An exposed helix poses an awkward chemical problem: its small nonpolar patches lie among charged and polar side chains that are already well served by water. Such a helix, with a neighboring loop and strand, formed the site on this target, the molybdopterin synthase sulfur carrier subunit from Cellulomonas. The binder was an antibody Fv. All structures and outcomes here were predicted by computation, and none was measured.

Target sequence: MALVRYTAAAAEAAGIAAEQVPASTVGELRAQVLTRHGGELAQLIGRCSFVVDGVASDDGAALGPSDVVDVVPDL

Starting Fv: VH: QVQLVESGAEVKKPGSSVKVSCKASGGSLNDYVFSWVRQAPGQGPEWMGGILPLIDFAKYAPKFQGRVTITADDFAGTVYMELSSLRSEDTAMYYCAKASLKPPGNAPDVWGKGTTVTVSS VL: QSVLTQPPSVSAAPGQKVTISCSGSSSNIEDGFVSWYQQLPGTAPKLLIYDNKQRPSGIPDRFSGSKSGTSATLGITGLQTGDEADYYCGTNDYSKALALVFGGGTKLTVL

Predicted structure:
Amino acid sequence: MALVRYTAAAAEAAGIAAEQVPASTVGELRAQVLTRHGGELAQLIGRCSFVVDGVASDDGAALGPSDVVDVVPDL
Amino acid sequence: QVQLVESGAEVKKPGSSVKVSCKASGGSLNDYVFSWVRQAPGQGPEWMGGILPLIDFAKYAPKFQGRVTITADDFAGTVYMELSSLRSEDTAMYYCAKASLKPPGNAPDVWGKGTTVTVSS
Amino acid sequence: QSVLTQPPSVSAAPGQKVTISCSGSSSNIEDGFVSWYQQLPGTAPKLLIYDNKQRPSGIPDRFSGSKSGTSATLGITGLQTGDEADYYCGTNDYSKALALVFGGGTKLTVL
Repeated sequence: MALVRYTAAAAEAAGIAAEQVPASTVGELRAQVLTRHGGELAQLIGRCSFVVDGVASDDGAALGPSDVVDVVPDL
Repeated sequence: QVQLVESGAEVKKPGSSVKVSCKASGGSLNDYVFSWVRQAPGQGPEWMGGILPLIDFAKYAPKFQGRVTITADDFAGTVYMELSSLRSEDTAMYYCAKASLKPPGNAPDVWGKGTTVTVSS
Repeated sequence: QSVLTQPPSVSAAPGQKVTISCSGSSSNIEDGFVSWYQQLPGTAPKLLIYDNKQRPSGIPDRFSGSKSGTSATLGITGLQTGDEADYYCGTNDYSKALALVFGGGTKLTVL
């Protein structure tokens, strides 16, 4: 489980500010977020950074149970 | 409405590979989750894996991990499934199926008609 | 590896009601989103129910879905001979992205 925090337009699209999500990589987390919240977030996801403990990370980055991931819309 | 058409039936020898295509008509692949599901004669459906083309993310059932690869080509409007190291128990009907990203849970709402893969000596 | 358990068969007369059960676990049925599929002989599965109880456009309201705890139920009222088919429950695996799980199926006979 990773703690996911949504900011700005991502929080509005997700309808929640934070949640626990099962995922072992950033790529899996991105897929979980999309399939849990659906179409409104899909319009934003390509412009969101997934920031793992303060570091913007690509889809291959591993996630541990104590990691915090911020979903941050880029302009 | 999106329609899905799998490539034609295949007869393969044990130890070889098969690559099945699934042509999606009517829009971008990036709006959907695609799944590959097989069904052996007299059995229920068995999920092999899926892909979310929007983010180029694929996931595979543990049973097929290492033998299956699922890819998507948005320009061709086509999703592919390749299964390697074929054995007789891989003989089945293979379906591609898609789900919209709007409702949660990625339940497939459109299925192709399926294609048979037969593995025999 | 049938994670979702269904009775192998059910039967009822035309006009009657039948229910088909699907038993699973907290990680699939309870926490997941249940779907139901009809498979007529020689055809691909067709979605009847998604998101536990929602019907796609074109599915008549005599098909209904519900869930309670780790069990889900498909209800079919006003049975017709054309309802004779195999029925499968399905759900996502909440712990893994994209993953789907299916039941072993129930053959409905309309006599």

Binder residues are marked HC (heavy chain) or LC (light chain), and unmarked residues are the target's. Numbering runs sequentially along each chain, not by an antibody scheme. Each candidate was compared with the template, the best design up to that point.

The first candidate combined HC L52Q with LC A97G. HC Leu52, in CDR-H2, had rested on Ala31 and Leu34, while LC Ala97, in CDR-L3, lay against Glu28 and Gln32 and made a backbone hydrogen bond to Glu28. The pair was expected to hurt badly. No reliable pose emerged; a polar amide on a nonpolar patch and a lost methyl group were both plausible causes.

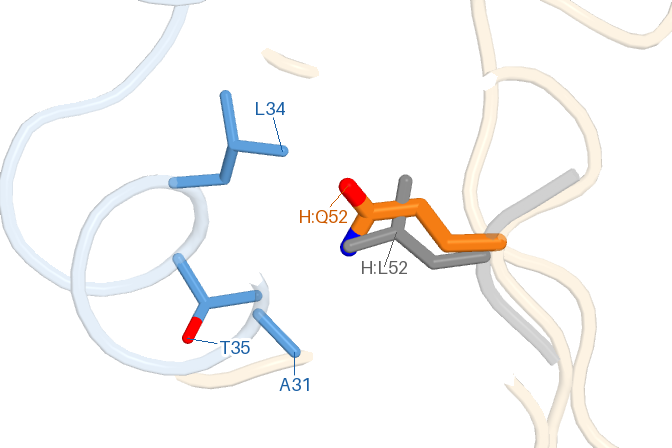
HC L52Q laid onto the template's pose near Ala31, Leu34 and Thr35, with the old side chain gray, the new one orange and target residues blue. In every panel, a dashed line is a polar contact in that particular model; the text follows the consensus of the predictions, so the two can differ.

LC A97G was next paired with HC I55W, replacing an isoleucine that covered Arg30, Ala31 and Leu34. Again the mutations were expected to hurt severely, and the complex could not be placed with confidence. The indole may have been too bulky, although the shared glycine could have explained both results.

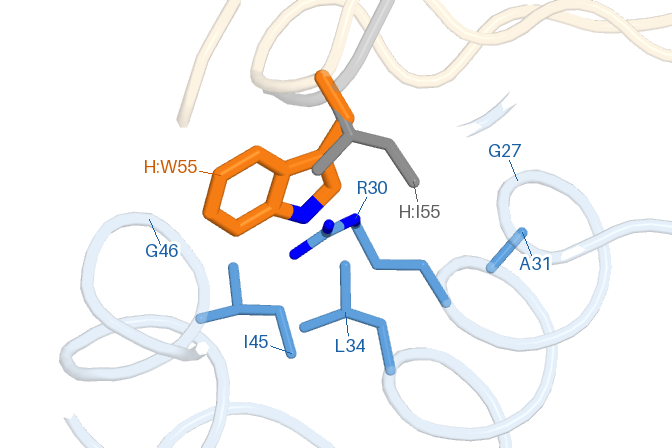
HC I55W overlaid on the template's pose near Arg30, Ala31, Leu34 and Ile45.

HC F57W enlarged a ring lying over Gly27, Glu28 and Ala31, while HC G105S altered a CDR-H3 residue then without steady target contact. A large loss was expected, with no dependable pose. Either crowding at the helix or a stiffer loop might have been responsible.

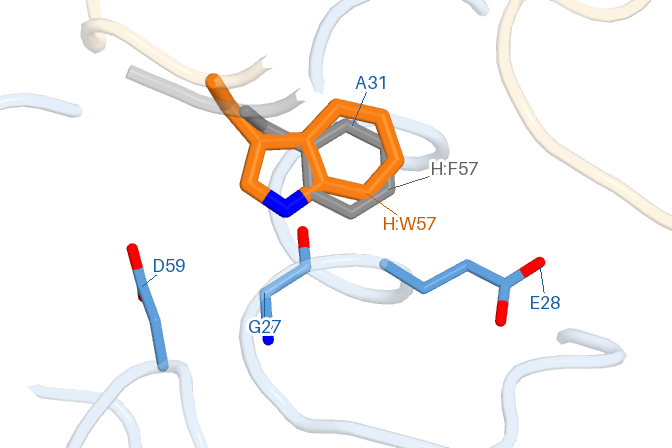
HC F57W with Gly27, Glu28, Ala31 and Asp59.

HC L54F and HC I55S changed adjacent residues that both touched Leu34, the isoleucine also reaching Arg30 and Ala31. This candidate was expected to hurt greatly. Its position remained uncertain, but a rigid ring beside a small hydroxyl group probably made a poor substitute for two branched hydrocarbons.

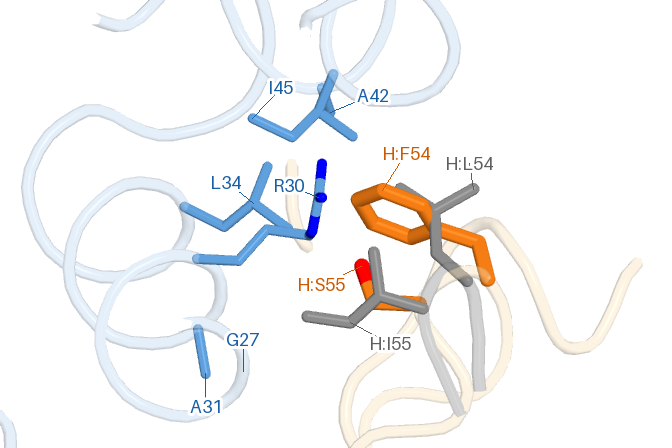
HC I55S and HC L54F laid onto the template's pose near Arg30, Ala31, Leu34 and Ala42.

Another candidate joined HC I55M, at the same patch, to HC L101I, whose leucine only grazed Leu34, Thr35, Gly38, Gly39 and Ala42. These too were expected to hurt heavily, and gave no trustworthy pose. Both preserved nonpolar character, suggesting that shape mattered at one position or both.

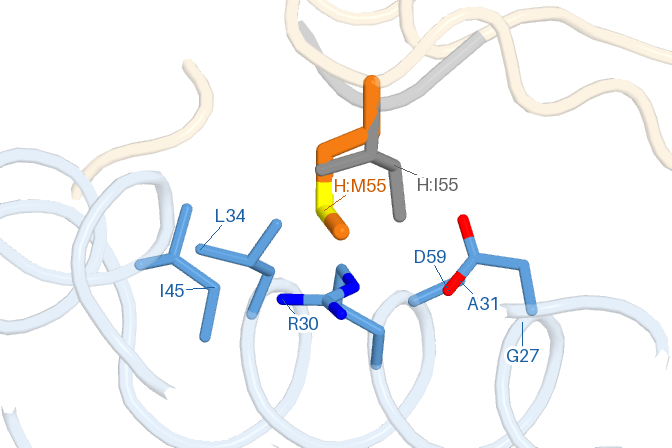
HC I55M overlaid on the template's pose near Arg30, Ala31, Leu34 and Ile45.

LC Q54K replaced a CDR-L2 glutamine that made no lasting contact with the target. It was expected to make little difference. The lysine likewise stayed clear, and although HC Pro103 now met His37, the starting design remained the template.

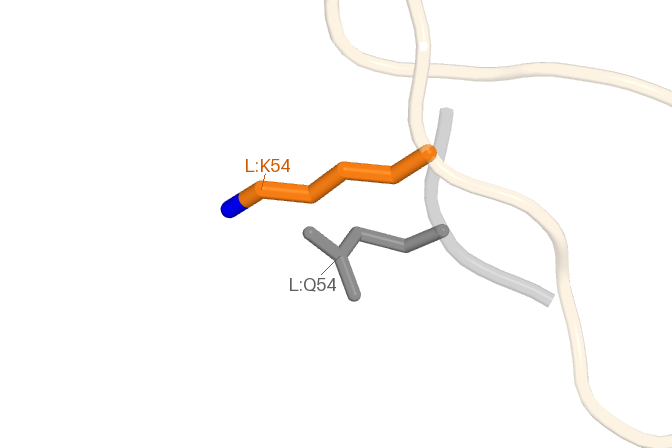
LC Q54K, with no target residue close enough to draw.

HC K59H removed a lysine that formed a salt bridge with Glu28. The mutation was expected to help, and this candidate became the template. The histidine only brushed Glu28, so the contacts did not explain the gain. Exposed salt bridges often contribute little, because their charges must give up water to pair.

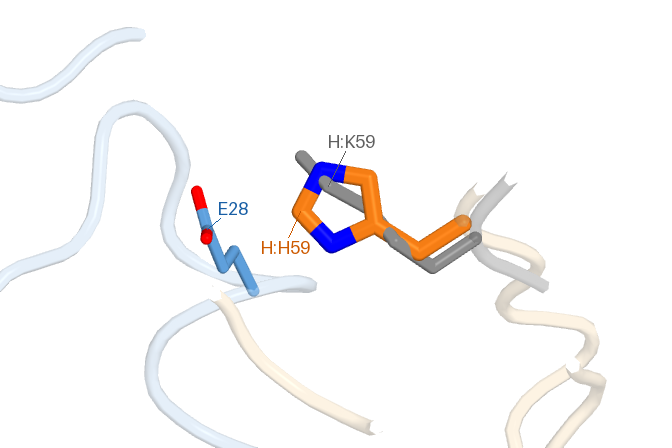
HC K59H beside Glu28.

HC N106I came with LC Y94F. The asparagine had scarcely reached Thr35; the tyrosine lay on Arg36 and made a backbone hydrogen bond to Gln32. Together they were expected to help, and both entered the template. HC Ile106 packed against Thr35, perhaps exploiting its methyl group, while LC Phe94 kept both of the tyrosine's contacts. The hydroxyl appeared dispensable, but neither mutation could be credited alone.

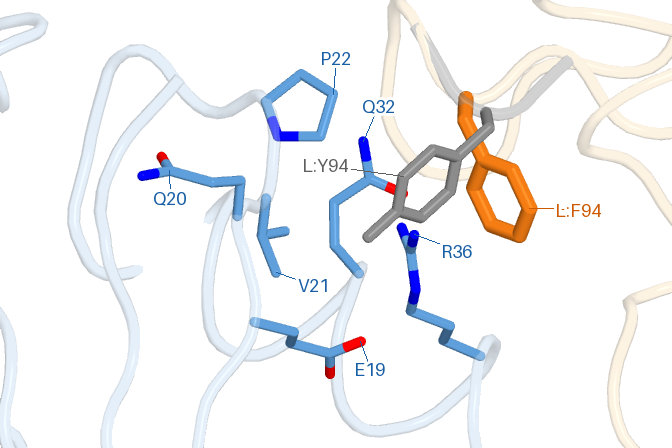
LC Y94F near Val21, Pro22, Gln32 and Arg36.

HC L54P and HC L101V replaced one leucine touching Leu34 and another that now shared a backbone hydrogen bond with Gly39. The combination was expected to hurt markedly. The proline made no steady contact, and the valine packed on Leu34 without the Gly39 bond. Both residues restrict the backbone, so either could have distorted its loop.

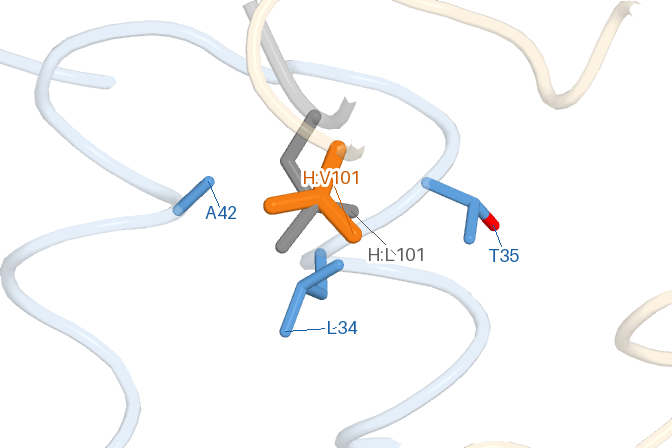
HC L101V near Leu34, Thr35 and Ala42.

HC I55M returned with LC F94V, changing the isoleucine over Arg30, Ala31 and Leu34 and the ring on Arg36. The candidate was expected to hurt considerably. The methionine reached Ile45 but left Ala31, and the valine kept the Gln32 backbone bond but lost Arg36. HC Leu101 gained contact with Leu34, yet the backbone bonds from HC Lys102 to Gly39 and HC Gly105 to Thr35 disappeared, suggesting that CDR-H3 had shifted.

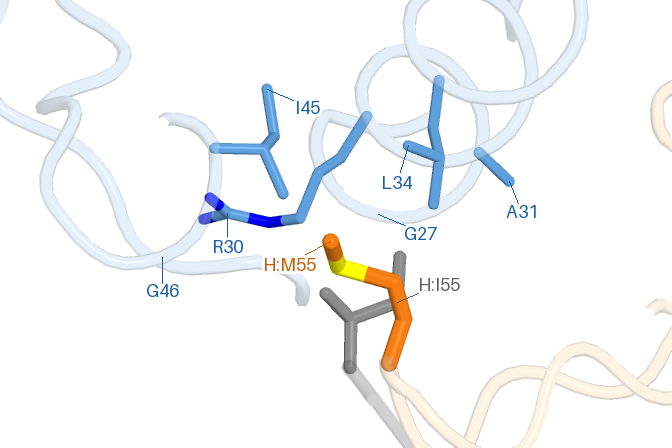
HC I55M near Arg30, Ala31, Leu34 and Ile45.

HC P103Y and HC P104K replaced consecutive prolines, the first skimming Gly38 and the second Thr35, Arg36 and His37. They were expected to help, and both were carried into the template. The tyrosine touched Thr35, Gly38 and Gly39 only lightly, whereas the lysine packed on Arg36 and His37, presumably through its methylene groups. LC Phe33 also gained Arg36, and LC Phe94 gained Val21 and Pro22. Removing the prolines may have let the loop settle, though their separate effects were unknown.

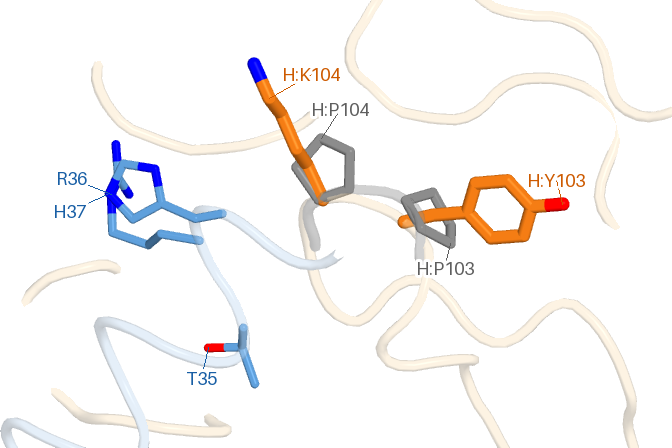
HC P104K and HC P103Y near Thr35, Arg36 and His37.

LC F33Q and LC F94E removed both rings from Arg36, the latter also from Val21, Pro22 and Gln32. This exchange was expected to hurt. The glutamine had no steady contact, while the glutamate kept the Gln32 backbone bond and formed a salt bridge with Arg36. Charge pairing evidently did not repay the lost aromatic packing.

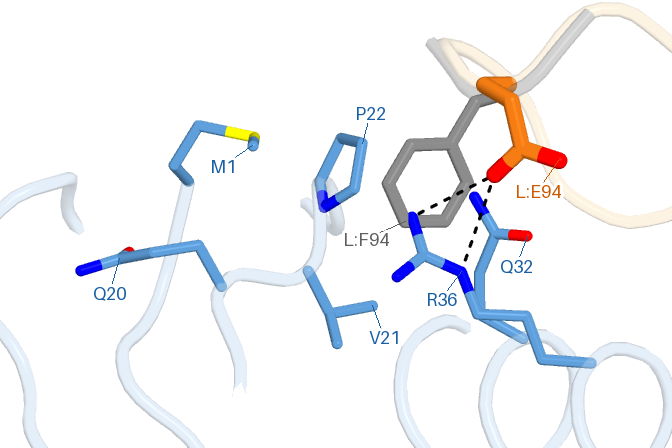
LC F94E near Val21, Pro22, Gln32 and Arg36.

HC G105Q, on its own, replaced the glycine whose backbone bonded to that of Thr35. It was expected to hurt sharply. The glutamine merely grazed Thr35, and the HC Lys102 bond to Gly39 vanished, as did the contacts of LC Phe33 with Arg36 and LC Phe94 with Val21. The loop probably needed glycine's small size or backbone freedom.

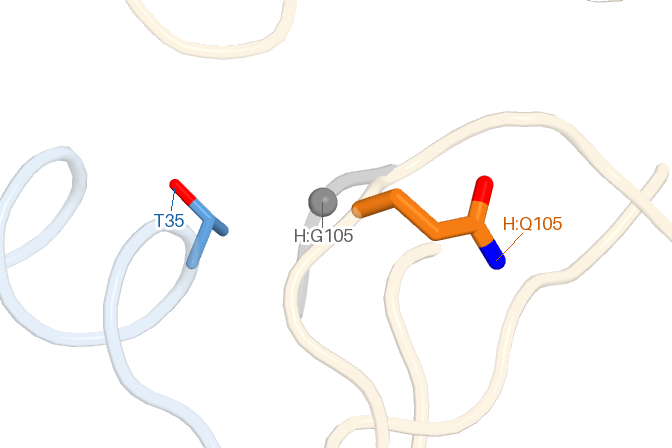
HC G105Q beside Thr35.

HC G105W put an indole at that same Thr35-bonded position. It was expected to hurt, though less than glutamine. The tryptophan made no steady contact, HC Leu54 and HC Ile55 left Leu34, and HC Lys104 left Arg36. This again suggested a need for glycine, but the contacts did not explain why the larger residue cost less.

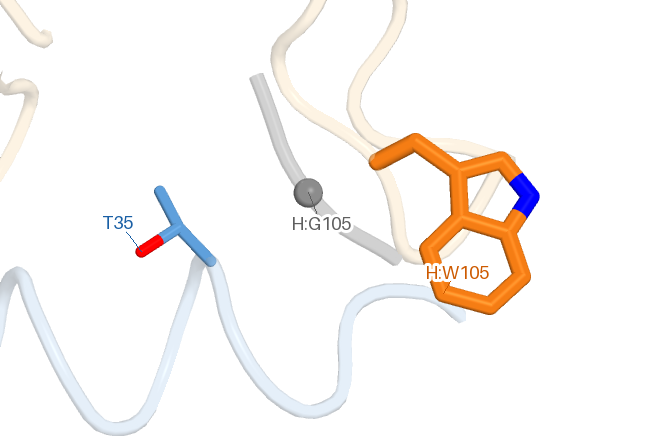
HC G105W beside Thr35.

HC G105Q was also combined with LC A97L, altering the glycine at Thr35 and the alanine on Glu28 and Gln32. The pair was expected to hurt substantially. The leucine added Ala31 but lost the Glu28 backbone bond, and HC Leu52 gained Thr35. The glutamine again only grazed Thr35, while HC His59 lost Glu28, HC Lys102 lost Gly39 and HC Lys104 lost Arg36. Since HC G105Q was damaging alone, the leucine's own effect remained unclear.

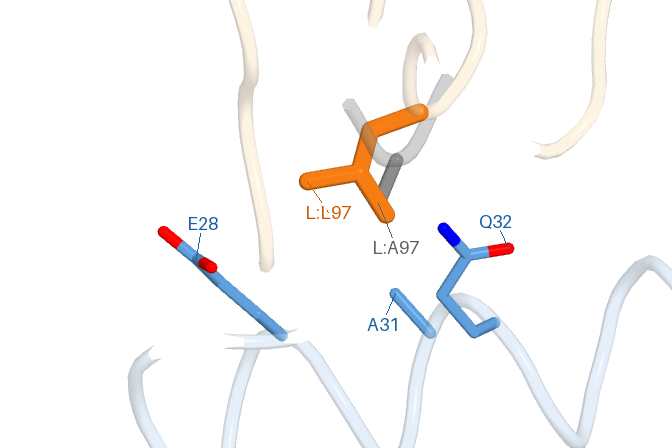
LC A97L near Glu28, Ala31 and Gln32.

The best design therefore carried HC K59H, P103Y, P104K and N106I, with LC Y94F. It was predicted to be far better than the start, with a confidently modelled interface.

Final Fv: VH: QVQLVESGAEVKKPGSSVKVSCKASGGSLNDYVFSWVRQAPGQGPEWMGGILPLIDFAHYAPKFQGRVTITADDFAGTVYMELSSLRSEDTAMYYCAKASLKYKGIAPDVWGKGTTVTVSS VL: QSVLTQPPSVSAAPGQKVTISCSGSSSNIEDGFVSWYQQLPGTAPKLLIYDNKQRPSGIPDRFSGSKSGTSATLGITGLQTGDEADYYCGTNDFSKALALVFGGGTKLTVL

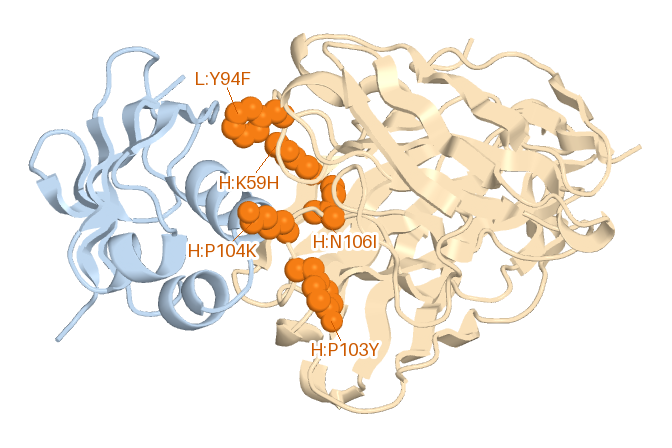
The final complex, with the target pale blue, the binder pale orange and side chains that differ from the start as orange spheres.

The predictions favored close nonpolar packing along the helix: HC Leu52, Leu54 and Ile55 around Leu34, HC Phe57 over Gly27, Glu28 and Ala31, HC Ile106 on Thr35, and the small LC Ala97 against Glu28 and Gln32. These preferences rested on paired mutations. Arg36 was best met by the rings of LC Phe33 and Phe94, the chain of HC Lys104 and a backbone bond involving LC Asp31, while histidine was preferred to lysine at HC 59, beside Glu28.

In CDR-H3, the predictions favored backbone bonds from HC Leu101 and Lys102 to Gly39 and from HC Gly105 to Thr35, with tyrosine and lysine replacing the proline pair. They argued against reshaping the CDR-H2 nonpolar cluster, trading aromatic packing for a salt bridge and, most clearly, adding a side chain at HC 105.